The binder covers a largely helical patch on a DUF934 domain-containing protein from Paracoccaceae, where exposed aromatic side chains lie beside arginines and neighbouring loops. It is a nanobody, numbered sequentially along its chain rather than by an antibody scheme. Nothing here is measured in a lab: every structure and outcome is a computed prediction.

Target: MPTLRDINGILEDAWTRLDEGADAPAGPAIYPFPGDVAGNDPALIGIHVSNDVDPEAVVPMFERVSLISVAFPAFTDGRGFSIARRLRALGYTGRLRAAGPVIADQFRYLLECGFDEVEVPDALAARQPQEQWARAADEVTLSYQRGYAGRSNILEARRAARDV

Starting design: QVQLQESGGGLVQAGGSLRLSCAASGSISSFIWMDWDRQAPGKQRELVATIDSDGFTTYADSVKGRFTISRDNAKNTVYLQMNSLKPEDTAVYYCNAFESLSGGGMEKYWGQGTQVTVSS

Predicted starting complex, target first:
Amino acid sequence: MPTLRDINGILEDAWTRLDEGADAPAGPAIYPFPGDVAGNDPALIGIHVSNDVDPEAVVPMFERVSLISVAFPAFTDGRGFSIARRLRALGYTGRLRAAGPVIADQFRYLLECGFDEVEVPDALAARQPQEQWARAADEVTLSYQRGYAGRSNILEARRAARDV
Amino acid sequence: QVQLQESGGGLVQAGGSLRLSCAASGSISSFIWMDWDRQAPGKQRELVATIDSDGFTTYADSVKGRFTISRDNAKNTVYLQMNSLKPEDTAVYYCNAFESLSGGGMEKYWGQGTQVTVSS
């Protein structure tokens, strides 16, 4: 069972990740992309994209989904960072999830690229205490005061709005 | 460790042009992206332009159509061509780069900045 985390800590994951051909559940589900999705309620539809997807190909889904999950096959594979930046630059404003064996030291950069949350396999999550993730999240908060990079400003604006 | 060095800043009249350069001390082929940011006095630093390893570019709305980011991998250099400059473009311009290292680490490099001043 993977552990879901955002800038504020561990989250309960309401989404069901589907394998190809699996029956859709009654609740929110993450479908393999490309592929058919069930229904037309964006609140119930997410997609999972590979780290070599063409982000332009994902644009038609922006109005149909409330979650995009980007694959990280290994923590040494940096292509997902660029995918996130490009999806945000193309106008995606929904939830954006990094899924795979990322490490706490990367959390700062994941947030700065436009990810809202990370989904980490439990075995790896258990080896990375909450303090490491919290420290990485605090580094994003500190960069807010310097006005560093527009993407950092987007993350800090989300955090600041929540705190108000 | 890769070092980034900006050049090409200066004083220019409104409507003029400048070309900034960001020279890397090593290969830029492993960089996931390179950015130009800027910071005006009393303002937050903002992203101006980015170019990724596939050559995809993104621009802040305030500079679209006036600025062009490009790179030359053979010279390990990224450029920012700035045309139709306005007094509002006055800032220190910084380049930075993001790299995935062998062994799994991630590194972000920053230059020291170059001043651009646009007089009216």

In the starting design, which is the first lead, the binder's CDR1 and CDR2 meet the target helix bearing Phe81, Ser82, Arg85 and Arg86. Binder Asp35 forms a salt bridge with Arg85, and Asp52 and Asp54 do so with Arg86. CDR3 lies against target Phe81, Gln106 and Tyr109, while the framework reaches Tyr148 and Arg151.

Let's talk about G104S. It is not predicted to change binding. Gly104, in the binder's CDR3, only grazes target Phe75, Thr76 and Gln106, and serine makes similarly faint contact with Ile103 and Asp105. The pose shifts, and binder Lys108 and Trp110 stop packing against target Tyr148 at no apparent cost. The lead stays as it is.

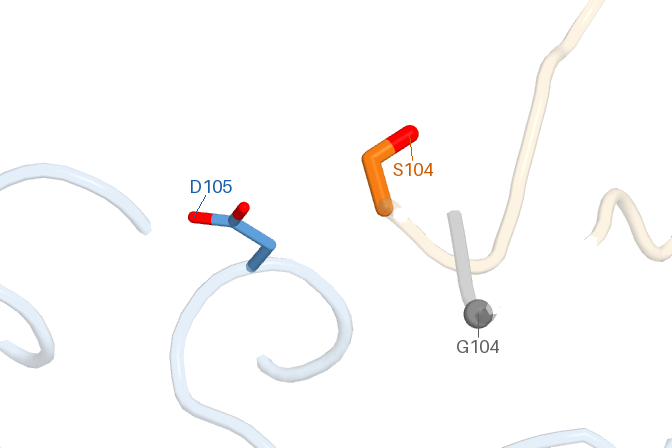
G104S near target Asp105, with the old binder laid onto the new pose, the old residue in gray, the new in orange and the target in blue. Dashes in these pictures mark polar contacts in a single prediction; the discussion ignores those that don't recur across predictions.

D52G+F98Y in the binder is predicted to weaken binding sharply. In the current lead, Asp52 of CDR2 hydrogen-bonds to target Ser82 and pairs with Arg86, while Phe98 of CDR3 rests against Phe81 and Tyr109. Glycine removes the charge, and tyrosine brings a hydroxyl to an aromatic contact. The variant cannot be placed reliably, and either change could be responsible. Neither is kept.

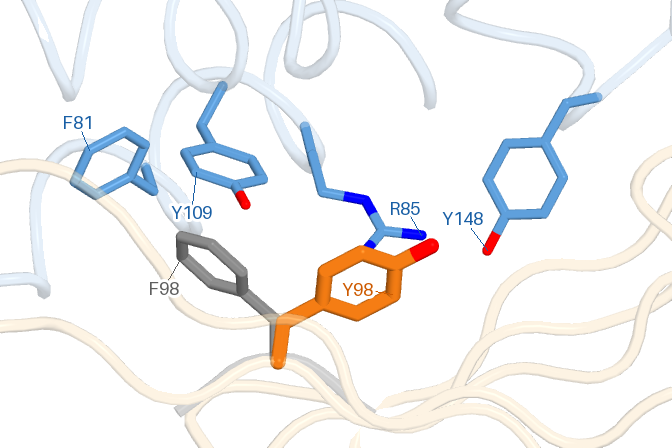
F98Y laid onto the earlier pose, among target Phe81, Arg85, Tyr109 and Tyr148.

The T50V variant's affinity is estimated to be far lower than that of the current lead. Thr50, in CDR2, hydrogen-bonds to target Arg85, and with valine no dependable pose emerges. Valine has nearly the same shape but a methyl in place of the hydroxyl, so the likely cause is an arginine deprived of a polar partner. Threonine stays.

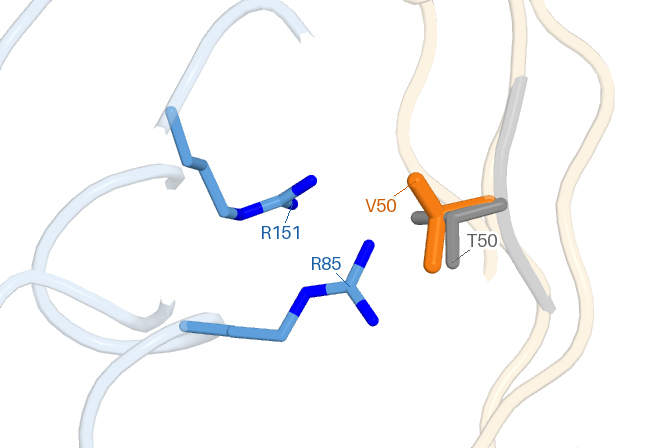
T50V laid onto the earlier pose, near target Arg85 and Arg151.

Should I32T+K108V be adopted, the target is expected to be held much more weakly. Ile32 of CDR1 lies on target Gly78 and Ser82. Lys108 of CDR3 forms a salt bridge with Glu112 and both hydrogen-bonds to and packs against Tyr148. The variant, which has no reliable pose, gives up hydrophobic bulk at one site and charge and reach at the other. The two effects cannot be separated, and both changes are dropped.

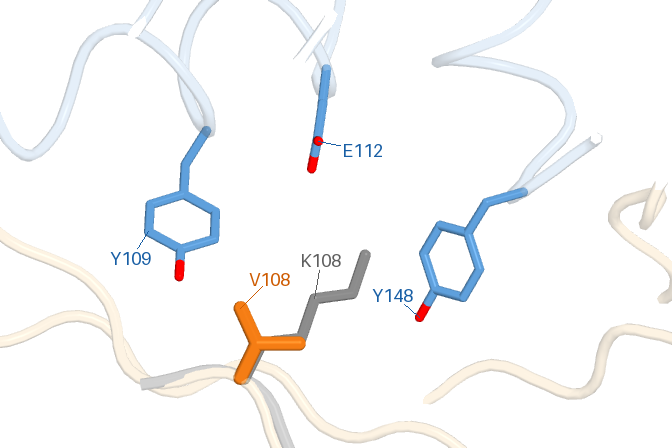
K108V laid onto the earlier pose, near target Tyr109, Glu112 and Tyr148.

Variant F56Y, modelled against the target, shows no real change in affinity. Phe56 of CDR2 lies against target Arg86, and tyrosine does the same, as suits a flat ring beside a guanidinium group. Binder Lys108 loses its packing on target Tyr148. With nothing gained, the lead keeps phenylalanine.

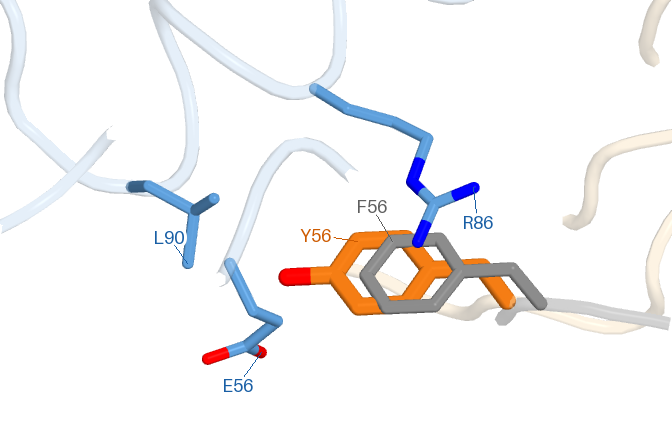
F56Y beside target Glu56, Arg86 and Leu90.

Next is F56D, which is predicted to hurt binding. Aspartate might seem a natural partner for target Arg86, but it removes the ring that covers that residue, and the pose becomes uncertain. Since tyrosine is tolerated, the position probably needs a broad packing surface more than another negative charge beside binder Asp52 and Asp54. The change is discarded.

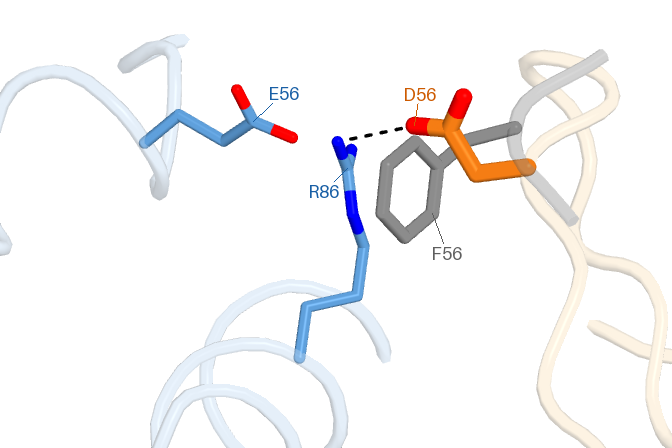
F56D near target Glu56 and Arg86.

F98Y on its own weakens predicted binding. Phe98 packs against target Phe81 and Tyr109, whereas the tyrosine variant has no trustworthy pose. The hydroxyl may be too bulky or too polar for this spot. The loss is smaller than for D52G+F98Y, which suggests that removing Asp52 carries a cost of its own in this design. The lead is unchanged.

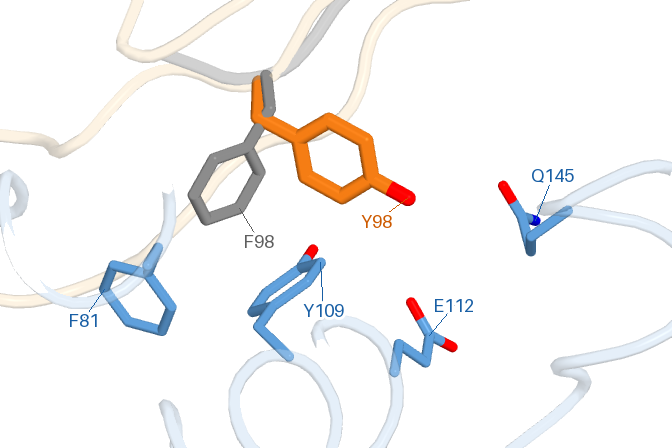
F98Y among target Phe81, Tyr109, Glu112 and Gln145.

The G103A variant's estimated affinity is close to that of the current lead. Gly103 of CDR3 just brushes target Phe75 and Thr76, and alanine brushes only Phe75, so the methyl appears to find little to grip. Binder Lys108 again stops packing on target Tyr148. Glycine is retained.

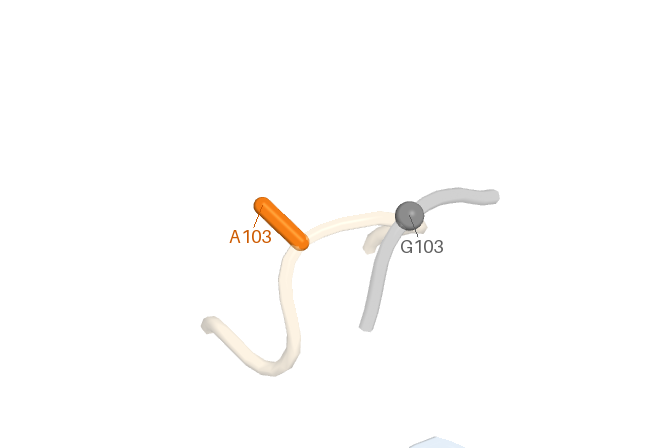
G103A, with no target residue close enough to be drawn.

With W33M, the target is expected to be held about as tightly. Trp33 of CDR1 sits against target Phe81, Arg85 and Cys113. Methionine keeps those contacts and adds Ser82, while binder Lys108 loses its packing on Tyr148. A flexible hydrophobic chain can apparently stand in for the indole, but it brings no advantage and is not adopted.

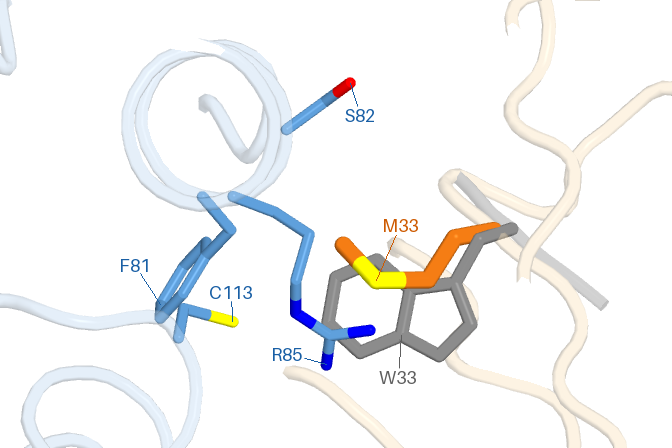
W33M against target Phe81, Ser82, Arg85 and Cys113.

Variant W33F+F98L gives a predicted gain in affinity. Both smaller side chains let go of target Phe81, with Phe33 remaining on Arg85 and Cys113, and Leu98 on Tyr109. The pose shifts, and binder Ile32 moves from Gly78 onto Phe81. Binder Asp52 loses its hydrogen bond to Ser82, and Lys108 its packing on Tyr148. Trimming two bulky residues may let the binder settle more comfortably, though neither change can be credited alone. This variant becomes the current lead.

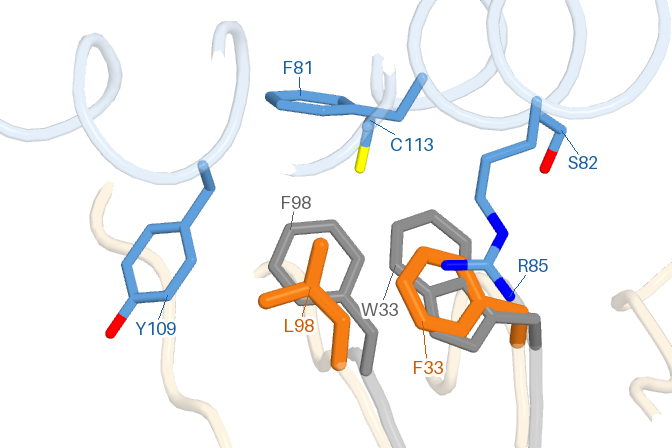
W33F+F98L among target Phe81, Ser82, Arg85, Tyr109 and Cys113.

Consider F33S. It is predicted to hurt binding badly. Phe33 covers target Arg85 and Cys113, and with serine the binder cannot be placed with confidence. Tryptophan, methionine and phenylalanine all offer substantial nonpolar surface here, whereas a small polar residue probably leaves a gap. Phe33 stays.

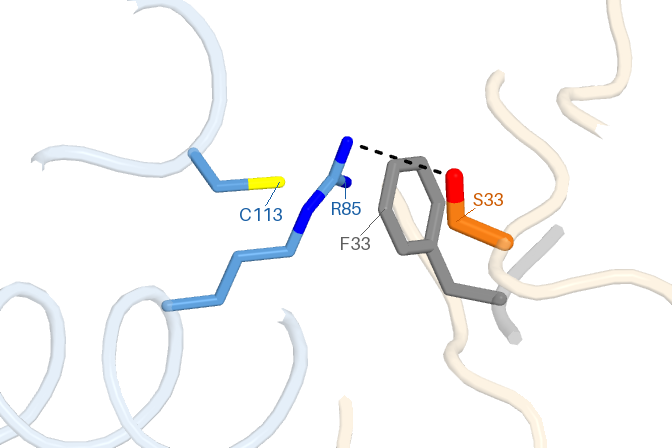
F33S near target Arg85 and Cys113.

D52Q+M106Y in the binder greatly weakens predicted binding. Asp52 by now only skims target Ser82 and Arg86, while glutamine packs on both and hydrogen-bonds to Ser82, including its backbone. Tyr106, in CDR3, keeps methionine's contacts with Phe81, Gln106 and Tyr109 and adds a hydrogen bond to the backbone of Phe75. The pose shifts, bringing binder Leu98 onto Phe81. These richer contacts do not explain the loss, and neither change is kept.

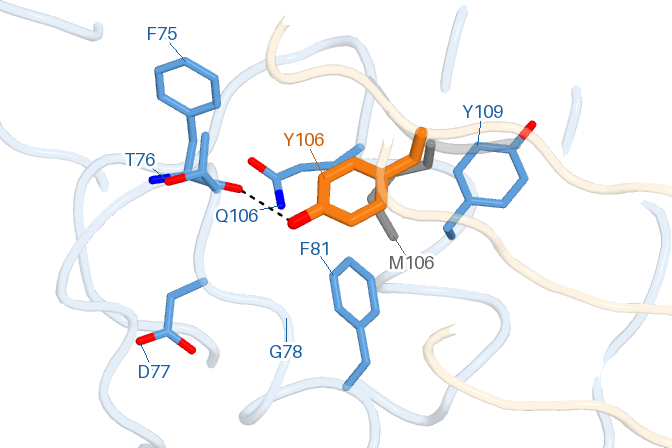
M106Y among target Phe75, Phe81, Gln106 and Tyr109.

The S100M variant's affinity is estimated to be far higher than that of the current lead. Ser100 of CDR3 scarcely reaches target Thr76. With a shift in pose, methionine lies across Thr76, Asp77, Gly78 and Phe81. Its long, flexible chain plausibly fills unused space where the target's loop runs into the helix, and covers Phe81 as it does so. The change joins W33F+F98L in the current lead.

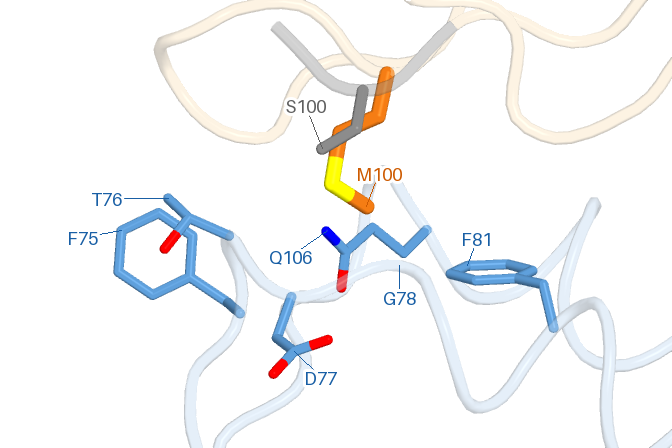
S100M against target Thr76, Asp77, Gly78 and Phe81.

Should F33W+M100F be adopted, the target is expected to be held more weakly. Trp33 regains target Phe81 alongside Arg85 and Cys113, and Phe100 touches the same residues as methionine. The pose shifts. Two larger, stiffer side chains may crowd Phe81, but the contacts alone do not show which change matters or why. Both are set aside.

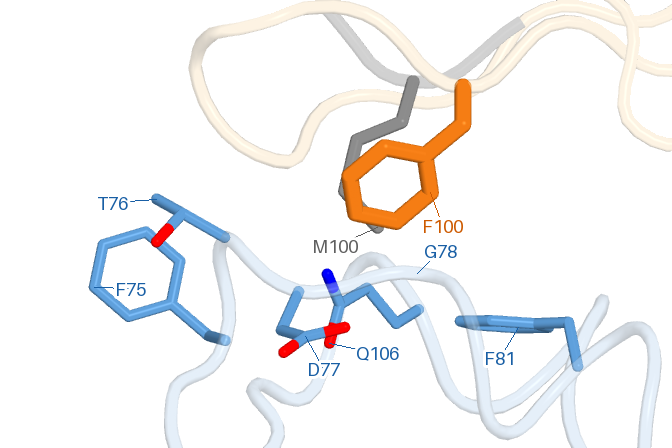
M100F against target Thr76, Asp77, Gly78 and Phe81.

Variant F33Y+L98M shows a computed loss in affinity. Tyr33 still meets target Arg85 and Cys113, and Met98 still meets Tyr109, but the pose shifts and binder Lys108 loses the packing it has on Tyr109 in the current lead. The added hydroxyl or the altered shape at 98 could disturb the fit, although the pair does not tell them apart. The lead stands.

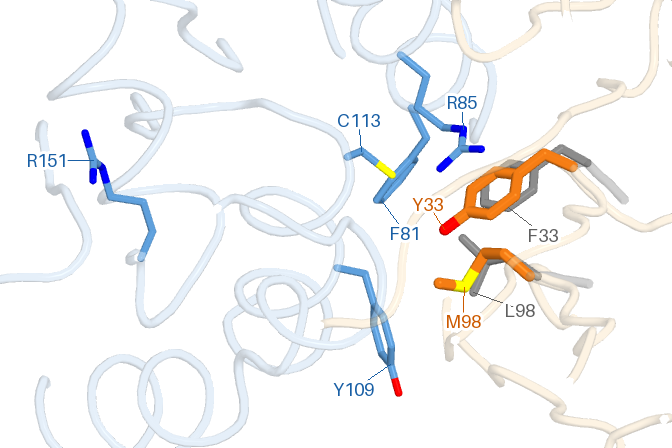
F33Y+L98M among target Phe81, Arg85, Tyr109 and Cys113.

The best design overall carries W33F+F98L+S100M. It has a confidently modelled interface and is predicted to bind far better than the starting design.

Final design: QVQLQESGGGLVQAGGSLRLSCAASGSISSFIFMDWDRQAPGKQRELVATIDSDGFTTYADSVKGRFTISRDNAKNTVYLQMNSLKPEDTAVYYCNALEMLSGGGMEKYWGQGTQVTVSS

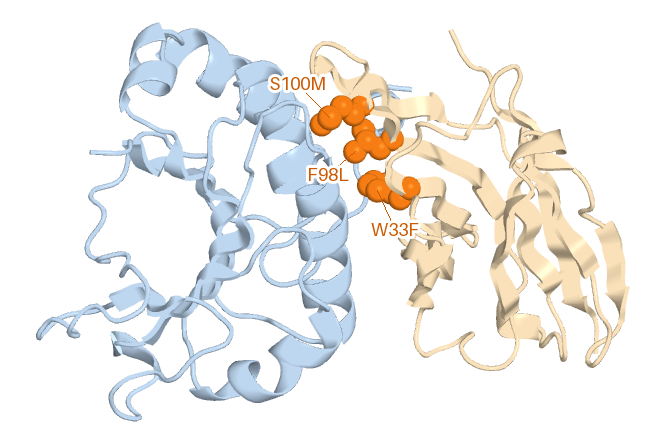
The final complex, with the target in pale blue, the binder in pale orange and the side chains that differ from the start as orange spheres.

The predictions favor a binder that surrounds target Phe81 and Tyr109 with moderately sized nonpolar side chains. Ile32, Met100 and Met106 cover Phe81, while Leu98, Met106 and Lys108 lie on Tyr109. The clearest single gain comes from methionine at 100, which also spans target Thr76 to Gly78. Position 33 needs hydrophobic bulk over Arg85 and Cys113, best supplied by phenylalanine in company with Leu98.

The target's arginines call for different partners. Arg85 is best served by the charge of binder Asp35, never varied here, and the hydroxyl of Thr50, whereas Arg86 favors an aromatic ring at 56. At the edges, binder Thr58 rests on target Ala89, and the backbone of Gly104 hydrogen-bonds to Gln106. Small substitutions at 103 and 104 make little difference, and packing on target Tyr148 appears dispensable.

The predictions argue against valine at 50, serine at 33, aspartate at 56 and tyrosine at 98. They also disfavor I32T+K108V, D52Q+M106Y, F33W+M100F and F33Y+L98M, though only as pairs. Around Phe81, a good fit seems to matter more than larger rings or extra contacts.